The target is an AraC effector-binding domain-containing protein from an unclassified member of the Spirochaetota. Domains of this kind typically sense small molecules for transcription regulators. The binder is a nanobody, a single antibody domain that meets its target mainly through three loops, CDR1 to CDR3. What follows about structure and binding is inferred by computation; none of it has been observed in an experiment.

Target sequence: MEYRLERGRSFVLVGMNFFGNPFQAAGAWDEDNEIGSLWKRLMAYLAEFPGAVEASPPGDPAWFEAHVMHPASAATGNYEVFIGAETRAPLEAPPAFVVKSLPARDYAVVSVEGADMAPGWEERLAADAVGRYGRALDRRWGLQRYDSRFTGLGDPGSTLEIWSPLAPGTEDGTAR

Starting binder sequence: EVQLVESGGGLVQAGGSLRLSCVASGITIRAHLMAWYRQPPGNERDWVATILLHFTLYADSVKGRFTVSRDNAKNTLYLQMNSLEPEDTATYYCWDNYYKIWGQGTLVTVSS

Modelled complex:
């Protein structure tokens, strides 16, 4: 897997979310689990209200799935799943949508296929970040970035990017 | 110039098939949420189908008969329409949610 470092990136995203355990009924991600249902809920909303949420040009259009940990997530298995797109007009978001603001972080970014997301992949990325960059992850969230390279979980050559935020700089205070 | 151009409409008998195309120029439609809408004569514009990444969603009235797809190499959105009914008579419009633009439409007339 090839890694790159993206420095100082912040996000303002508009989209939809739920809080819970997305695998409680299904046991794994698929198009019919609660994450897949969230994507279809977004699509249904935009079918009724076209243009309500898409990010403004310019740039490479992409969709994001964010997993946001809460203090009890490790004990309960519950966390926030958010899906959406980057926006430059957060105040235009409809009431059915939320605005997710993610603070500036350096990100370890890797392109993966669906098969690379087997159980334990998060811990592998954490270890890889330490090995490559000497830095721990900020474990409060992670991002999956979807663009035209993603054609389906089971499709050969179908890829998405995993954006793993690195913990903020150390005590030296001069880190940028 | 940025535009979407639909084609493939026409007159077809009930039970027939048509394939609509929406060719994008001046923009790339990869990873965009894109959709088909239709406006029956004298009625409001109704949603037909949406594609986002690998997900597709269909209005109940067309589910199982229509298929939306995208060819990124040709920068083209498609709507395959099978088992057409007179109620499918409408002007069909392509929509790109990222740029918030409509095509000019293509007329489909289904005769009994």
């Amino acid at each position: 897997m090839e890694y790159r470092l993206e420095r100082g990136r912040s996000f303002v995203l508009v989209g939809m979310n739920f809080f819970g355990n997305p695998f409680q009924a299904a046991g794994a991600w698929d198009e019919d689990n609660e994450i897949g249902s969230l994507w279809k809920r977004l699509m249904a909303y935009l079918a009724e209200f076209p243009g309500a949420v898409e990010a403004s040009p310019p740039g490479d259009p992409a969709w994001f799935e964010a997993h946001v940990m809460h203090p009890a997530s490790a004990a309960t298995g519950n966390y926030e799943v958010f899906i959406g797109a980057e926006t430059r007009a957060p105040l235009e978001a409809p009431p059915a949508f939320v605005v997710k603001s993610l603070p500036a972080r350096d990100y370890a970014v890797v392109s993966v296929e669906g098969a690379d997301m087997a159980p334990g992949w998060e811990e592998r990325l954490a270890a890889d970040a330490v090995g490559r960059y000497g830095r721990a992850l900020d474990r409060r969230w992670g991002l999956q970035r979807y663009d035209s390279r993603f054609t389906g979980l089971g499709d050969p050559g179908s890829t998405l990017e995993i954006w793993s935020p690195l913990a903020p700089g150390t005590e030296d205070g001069t880190a940028r | 110039e940025v535009q979407l151009v639909e084609s493939g409409g026409g007159l077809v008998q009930a039970g027939g098939s048509l394939r609509l195309s929406c060719v994008a120029s001046g923009i790339t439609i990869r990873a965009h949420l894109m959709a088909w809408y239709r406006q029956p004569p004298g009625n409001e514009r109704d949603w037909v189908a949406t594609i986002l990444l690998h997900f597709t969603l269909y209005a109940d009235s067309v589910k199982g008969r229509f298929t939306v797809s995208r060819d990124n190499a040709k920068n083209t959105l498609y709507l395959q329409m099978n088992s057409l009914e007179p109620e499918d008579t409408a002007t069909y419009y392509c929509w790109d949610n990222y740029y918030k633009i409509w095509g000019q439409g293509t007329l489909v007339t289904v005769s009994s």

Numbering is sequential along each chain. The target's site combines a helix around Trp39, Met43 and Ala47, loops around Pro50 to Pro61 and Asp147 to Thr151, and strand residues Trp63 and Tyr146. It is largely nonpolar, with polar backbone exposed in the loops. Each candidate alters the running best, which is at first the starting binder.

## Candidate 1

In CDR1, the binder's Ala31 touches target Asp147, and its backbone hydrogen-bonds to Trp63. In CDR3, Trp95 lies against target Pro50 and Gly51. Is the predicted effect of Ala31Lys/Trp95Ile on affinity positive, negative, or null?

Negative, and strongly so; the starting binder remains the running best. The model finds no trustworthy placement for the pair, so there are no new contacts to read. Losing the broad aromatic surface of Trp95 may contribute, but the two mutations are not separated.

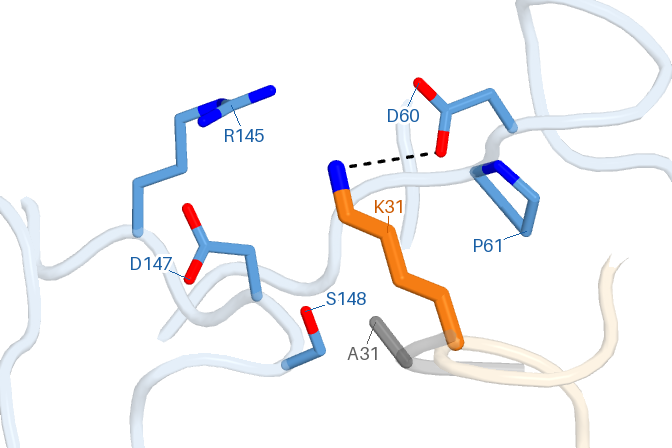
Ala31Lys on the binder, with the old side chain gray, the new one orange, and target residues including Pro61, Asp147 and Ser148 blue. Dashes in these pictures mark polar contacts in a single prediction; only those that persist from model to model count as bonds in the text.

## Candidate 2

Both mutations fall in CDR3. Asn97's side chain hydrogen-bonds to the backbone of target Gly51, while Tyr98 covers Ala55, Ser56, Pro57 and Pro61. Does Asn97Leu/Tyr98Trp make this binder stickier to the target, as modelled?

No, far less sticky, and the running best stays put. Leu97 now meets Pro50 and Trp63, and Trp98 spreads over Val53, Glu54, Ala55, Pro61, Trp63 and Ala85. The lost Asn97 hydrogen bond is one plausible cost. New contacts alone evidently do not guarantee a better prediction.

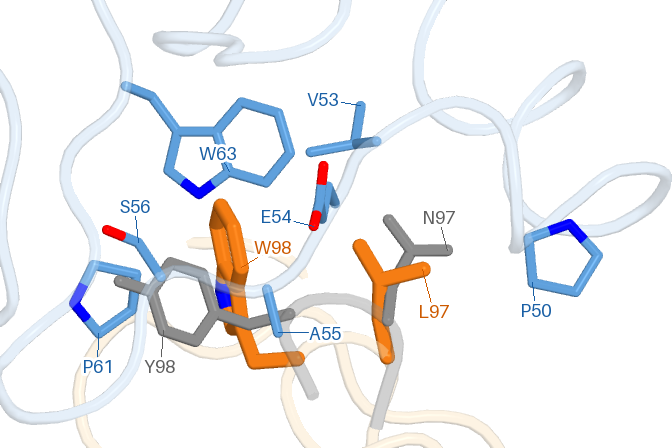
Asn97Leu and Tyr98Trp near target residues Pro50, Val53, Ala55, Pro61 and Trp63.

## Candidate 3

Two CDR1 positions change. Thr28 has no steady contact with the target; Ala31 touches Asp147 and pairs through its backbone with Trp63. Could you give me your verdict on Thr28Asn/Ala31Leu: a predicted help, a hindrance, or neither for binding the target?

A hindrance, and a large one, so the starting binder still leads. Leu31 keeps the backbone hydrogen bond and gains contact with Pro61, Tyr146 and Ser148, while Asn28 only grazes Ser148. These contacts look favorable and do not explain the drop.

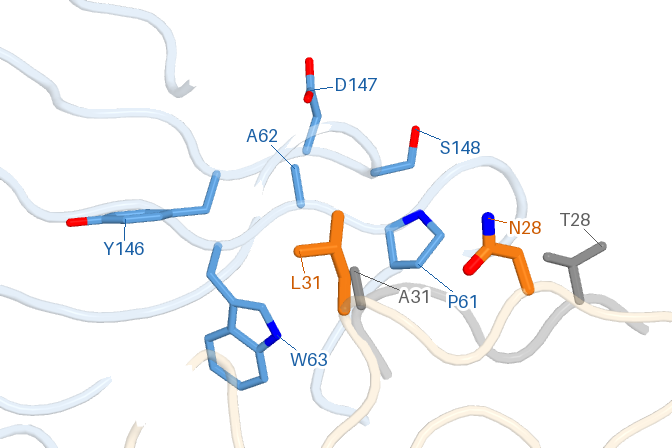
Thr28Asn and Ala31Leu beside target residues Pro61, Trp63, Tyr146, Asp147 and Ser148.

## Candidate 4

Tyr99 sits in CDR3 without a steady target contact in the running best. Consider Tyr99Trp. Does it raise, lower, or preserve predicted binding to the target?

It preserves it, roughly, and the mutation is not carried forward. Trp99 has no steady contact either, which fits the small effect: one aromatic replaces another at a spot that is doing little.

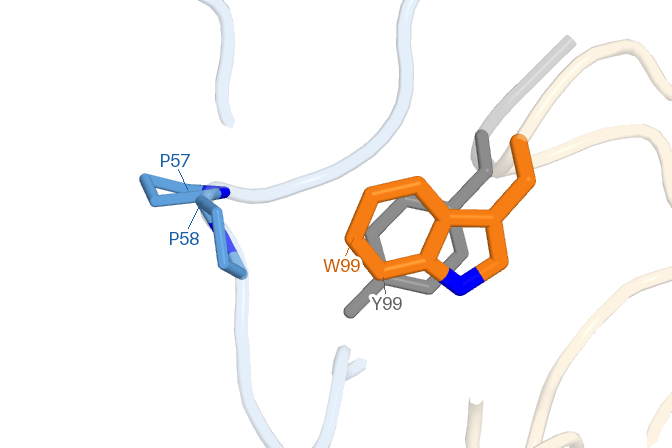
Tyr99Trp near target residues Pro57 and Pro58.

## Candidate 5

Thr50, in CDR2, rests on Met43 of the target's helix. Is the predicted effect of Thr50Arg on affinity positive, negative, or null?

Negative, plainly, and Thr50 is kept. Arg50 touches Ala47 instead of Met43. Nearby, Tyr37 loses its hydrogen bond to Ala47's backbone and its contact with Pro50, and Trp47 leaves Ala47. A long, charged side chain probably suits this nonpolar patch poorly.

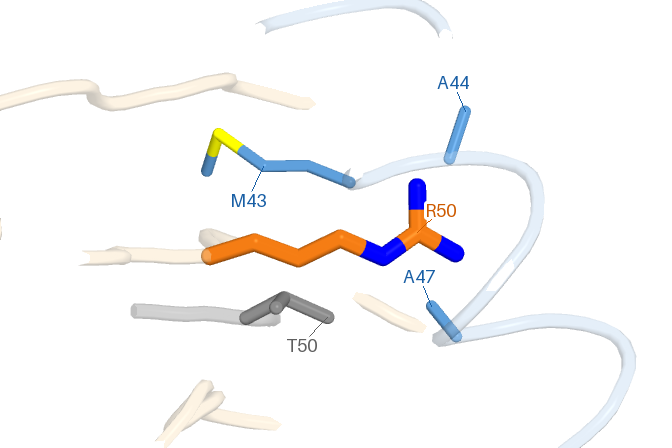
Thr50Arg beside target residues Met43, Ala44 and Ala47.

## Candidate 6

The same CDR2 position is tried again, with Thr50 still resting on Met43. Does Thr50Ile make this binder stickier to the target, by prediction?

Yes, stickier, and this becomes the running best. Ile50 touches both Met43 and Ala47. Some neighboring contacts disappear, including Asn97's hydrogen bond to Gly51, and binder Asp46 now lies near target Glu48, a like charge. The likely gain is nonpolar surface meeting nonpolar surface.

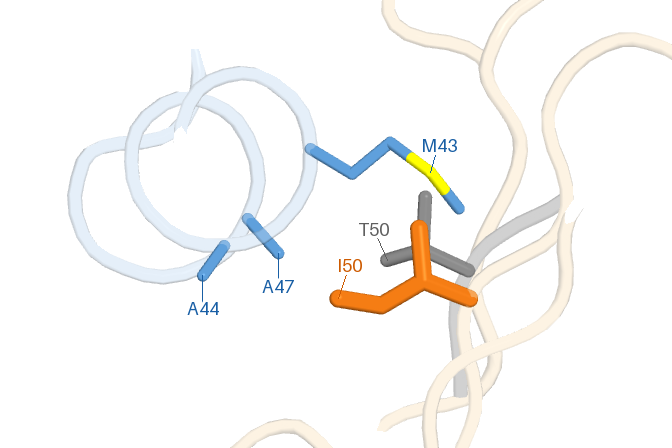
Thr50Ile beside target residues Met43, Ala44 and Ala47.

## Candidate 7

In the new running best, CDR3's Asn97 only brushes Leu46 and Gly51. Tyr99 now touches Pro58, and its side chain hydrogen-bonds to Gly59's backbone. What is your verdict on Asn97Lys/Tyr99Val: a help, a hindrance, or neither for predicted binding?

A hindrance, by a wide margin; Ile50's design stays in front. Lys97 does hydrogen-bond to the backbone of Pro50 and Val53, but Val99 has no steady contact. Exchanging an aromatic, hydrogen-bonding side chain for a small nonpolar one may hurt, though the pair cannot show which mutation matters.

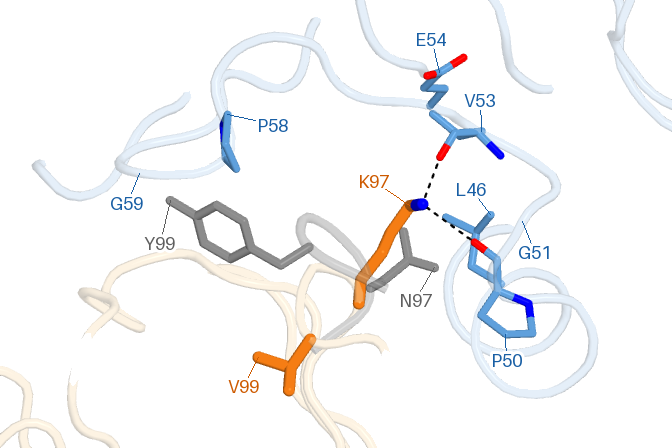
Asn97Lys and Tyr99Val near target residues Pro50, Val53, Pro58 and Gly59.

## Candidate 8

Ala31 in CDR1 touches Asp147 and Ser148 and keeps its backbone bond to Trp63; Ile50 in CDR2 covers Met43 and Ala47. Consider Ala31Gln/Ile50Leu. Does it raise, lower, or preserve modelled binding?

It lowers it, and neither mutation is kept. Gln31 adds a side-chain hydrogen bond to Pro61's backbone, and Leu50 touches the same two residues as Ile50. Elsewhere, Lys100 loses Gly51 and its hydrogen bond to Val53's backbone. That loss may matter, but the contacts give no clear verdict on either mutation.

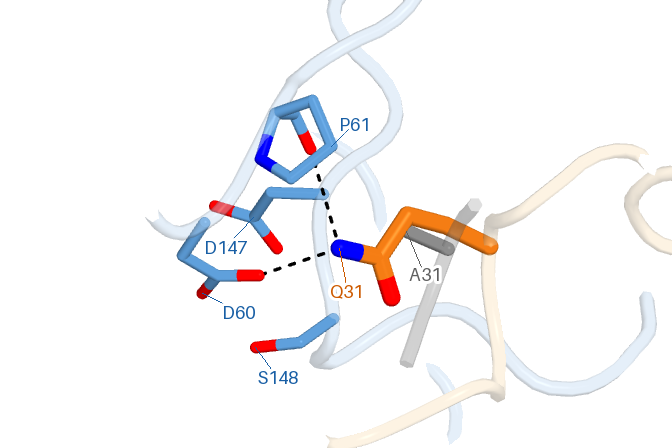
Ala31Gln beside target residues Asp60, Pro61, Asp147 and Ser148.

## Candidate 9

Leu52, in CDR2, fits among Trp39, Met43 and Trp63. Thr56, in the same loop, only brushes Lys40 and Met43. Is the expected effect of Leu52Phe/Thr56Trp on affinity positive, negative, or null?

Negative, and severely; the running best is unchanged. No dependable arrangement of the complex emerges. Two larger aromatic side chains may simply overfill the space, but the model cannot say which one is at fault.

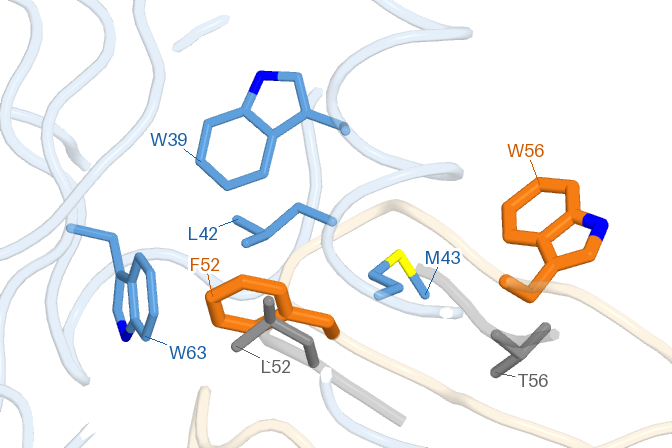
Leu52Phe and Thr56Trp near target residues Trp39, Met43 and Trp63.

## Candidate 10

Two more CDR2 leucines change. Leu53 touches Trp39 and Tyr146, and Leu57 touches Lys40 and Ala44. Does Leu53Lys/Leu57Pro make this binder stickier, according to the model?

No, much less sticky, and both leucines stay. The predicted complex loses its definition, leaving no contacts to interpret. Lysine brings charge to a largely aromatic spot and proline restricts the loop's backbone; either could be responsible.

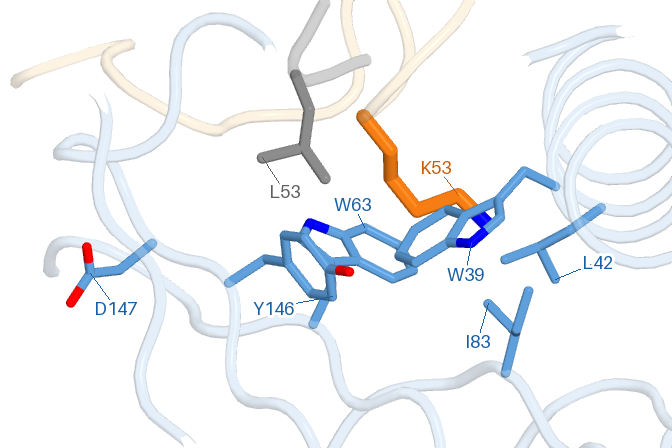
Leu53Lys, laid onto the earlier design's pose, near target residues Trp39, Trp63 and Tyr146.

## Candidate 11

Tyr99 in CDR3 touches Pro58 and hydrogen-bonds through its side chain to Gly59's backbone. What is your verdict on Tyr99Phe: a predicted help, a hindrance, or neither?

Neither, really, so Tyr99 is retained. Phe99 lacks the hydroxyl group and has no steady contact, while Leu53 picks up Phe150 and Phe55 picks up Gly36 and Lys40. The hydrogen bond is apparently not essential to the prediction.

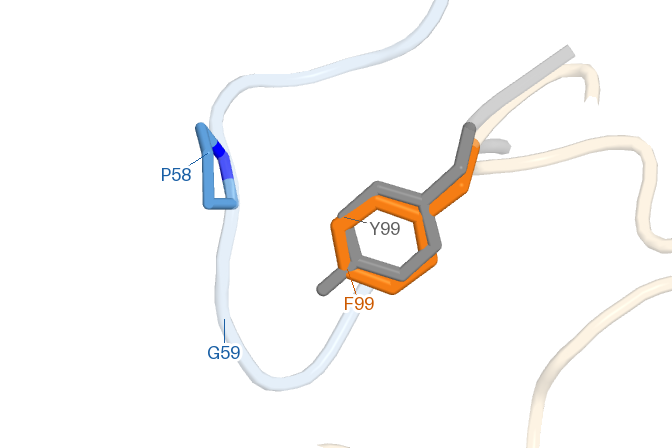
Tyr99Phe beside target residues Pro58 and Gly59.

## Candidate 12

CDR1's Arg30 touches Ser148, and CDR2's Leu52 again sits among Trp39, Met43 and Trp63. Consider Arg30Ser/Leu52Pro. Does it raise, lower, or preserve predicted binding?

It lowers it drastically, and the running best holds. Again the model offers no reliable pose. Proline's restriction of the CDR2 backbone is a plausible cause, but Arg30Ser changes at the same time.

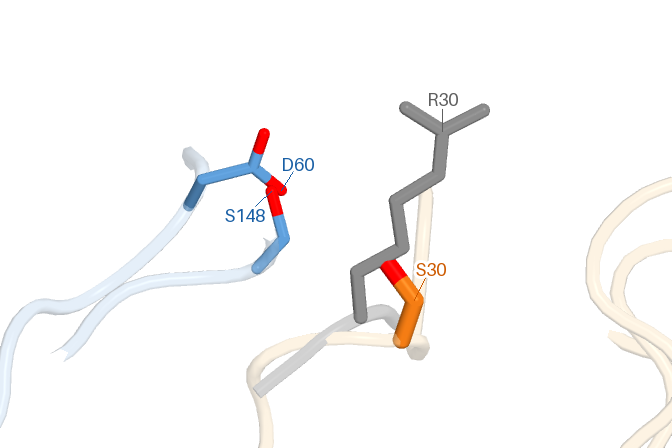
Arg30Ser, laid onto the earlier design's pose, near target residues Asp60 and Ser148.

## Candidate 13

Tyr98 in CDR3 covers Ala55, Ser56, Pro57, Pro58 and Pro61, with side-chain hydrogen bonds to the backbone of Ser56 and Pro57. Is the predicted effect of Tyr98Trp alone on affinity positive, negative, or null?

Null, near enough, and Tyr98 remains. Trp98 gives up those hydrogen bonds but touches Ala55, Pro61, Trp63 and Ala85. Its broader aromatic surface probably compensates.

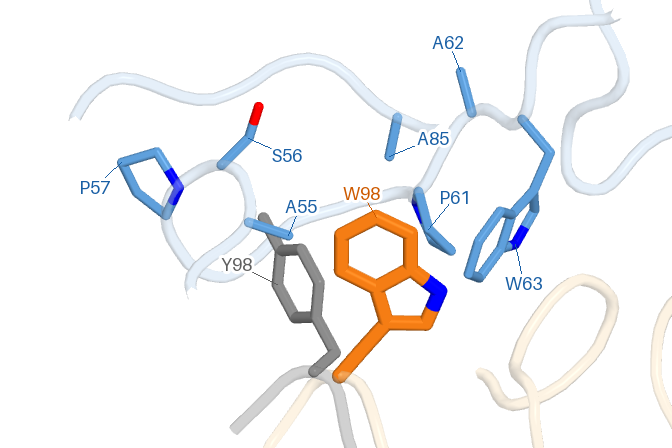
Tyr98Trp near target residues Ala55, Pro57, Pro61, Trp63 and Ala85.

## Candidate 14

Leu52 now changes by itself, from its place against Trp39, Met43 and Trp63. Does Leu52Thr make this binder stickier to the target in the model?

No, far less sticky, and Leu52 is kept. The modelled pose is no longer dependable. Since nothing else changes, the loss belongs to this position: a smaller, more polar side chain probably cannot replace leucine's nonpolar contact.

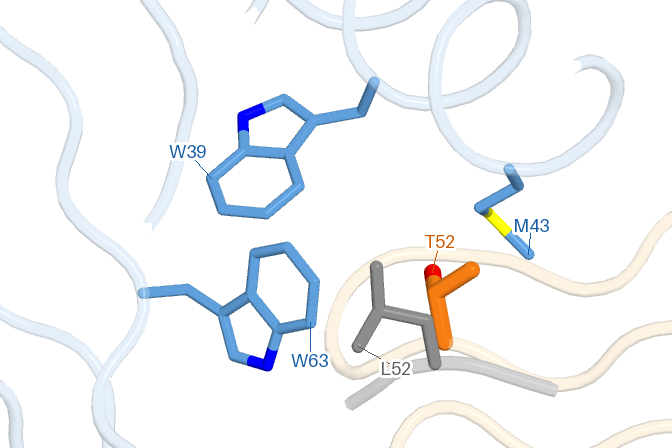
Leu52Thr, laid onto the earlier design's pose, beside target residues Trp39, Met43 and Trp63.

## Candidate 15

His54 in CDR2 touches Phe150 and Gly152; Asn97 in CDR3 just brushes Leu46 and Gly51. What is your verdict on His54Gln/Asn97Asp: a help, a hindrance, or neither for predicted binding?

A help, and the pair becomes the running best. Gln54 keeps Phe150 but loses Gly152, and Asp97 still makes only glancing contact, now including Pro50. Arg30 gains a side-chain hydrogen bond to Ser148's backbone. The contacts do not clearly explain the improvement or divide the credit.

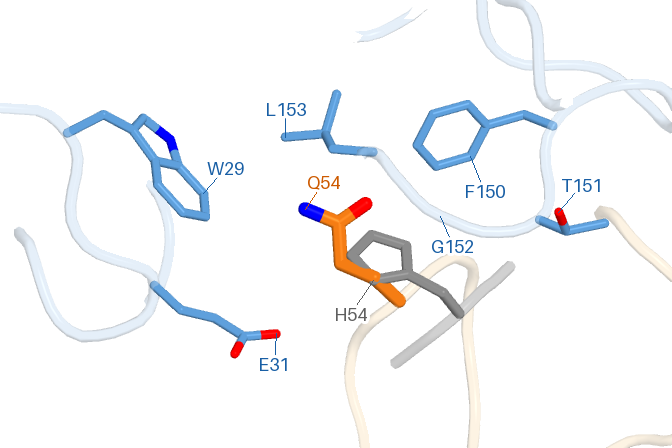
His54Gln near target residues Trp29, Phe150, Gly152 and Leu153.

## Candidate 16

Ala31 in CDR1 touches Asp147 and holds its backbone bond to Trp63. Phe55 in CDR2 covers Gly36, Trp39 and Met43. Consider Ala31Val/Phe55Tyr. Does it raise, lower, or preserve expected binding?

It raises it, and both mutations join the running best. Val31 keeps the backbone bond and adds Pro61 and Ser148; Tyr55 keeps its predecessor's contacts and adds Glu31. Slightly larger side chains that preserve the old contacts are a plausible reason, with credit shared.

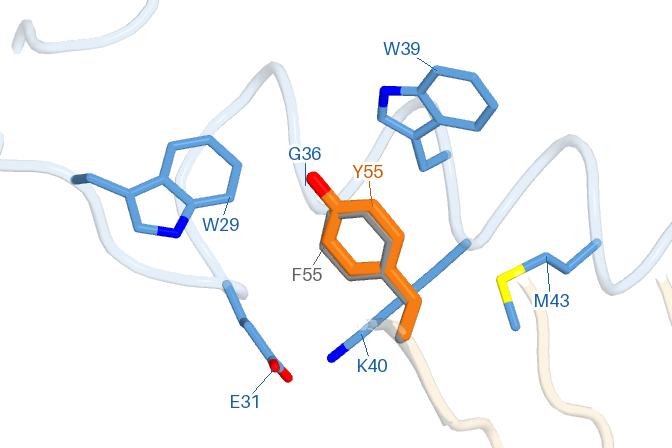
Phe55Tyr near target residues Glu31, Gly36, Trp39 and Met43.

## Candidate 17

Arg30 in CDR1 touches Ser148 and hydrogen-bonds through its side chain to that residue's backbone. Tyr55 in CDR2 covers Glu31, Gly36, Trp39 and Met43. Is the predicted effect of Arg30Ile/Tyr55Trp on affinity positive, negative, or null?

Null, or close to it, so the running best stands. Ile30 still touches Ser148 without the hydrogen bond, and Trp55 keeps all its contacts except Glu31. The retained packing probably accounts for the small change.

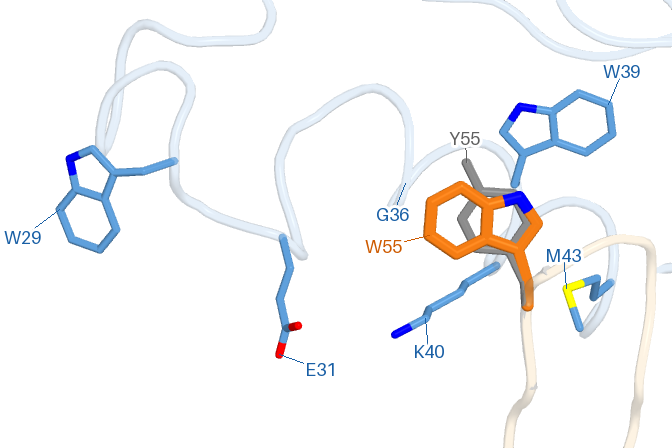
Tyr55Trp near target residues Glu31, Gly36, Trp39 and Met43.

## The overall best

The best design is the one from candidate 16, predicted to bind far better than the start. It carries Ala31Val, Thr50Ile, His54Gln, Phe55Tyr and Asn97Asp.

Final binder sequence: EVQLVESGGGLVQAGGSLRLSCVASGITIRVHLMAWYRQPPGNERDWVAIILLQYTLYADSVKGRFTVSRDNAKNTLYLQMNSLEPEDTATYYCWDDYYKIWGQGTLVTVSS

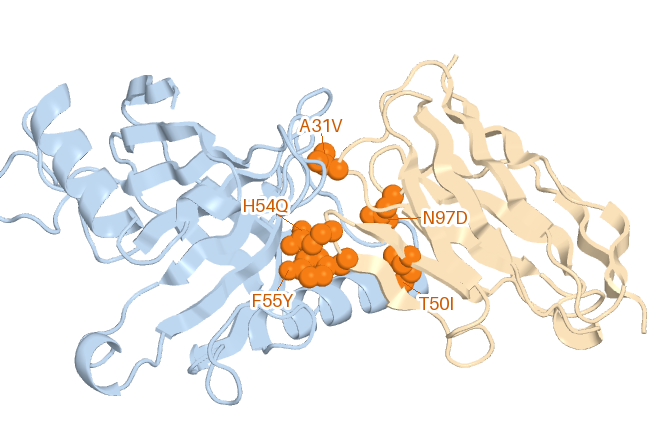
The whole final complex, with the target pale blue, the binder pale orange, and the side chains that differ from the start shown as orange spheres.

## What this target wants from a binder

The predictions favor a nonpolar CDR2 set against the target's helix. Position 52 is the clearest case: leucine sits among Trp39, Met43 and Trp63, and threonine alone is enough to ruin the prediction. Position 50 favors isoleucine over threonine against Met43 and Ala47, and arginine is worse. Leucine there appears only in a losing pair, so it remains unsettled.

Position 55 wants a large aromatic side chain over Gly36, Trp39 and Met43. Phenylalanine and tyrosine both serve, and tryptophan holds level when paired with Arg30Ile. Leu53 and Leu57 look worth keeping, though their replacements were tested only together.

In CDR3, position 98 accepts tyrosine or tryptophan near Pro61, and position 99 tolerates aromatic exchange. Trp95 covers Pro50 and Gly51, but its one replacement came in a failing pair. At position 97, aspartate belongs to an improving pair, while leucine and lysine belong to failing ones.

In CDR1, position 31 keeps its backbone bond to Trp63 with alanine, valine, leucine or glutamine, so that bond alone does not predict success. Valine is part of the best design, but its separate value is unknown.

What to avoid, on these predictions, is arginine at position 50 or a small polar side chain at 52. Proline in CDR2 is also a poor bet, though it was never tested alone. An added contact is not proof of a better binder: several losing candidates gained some.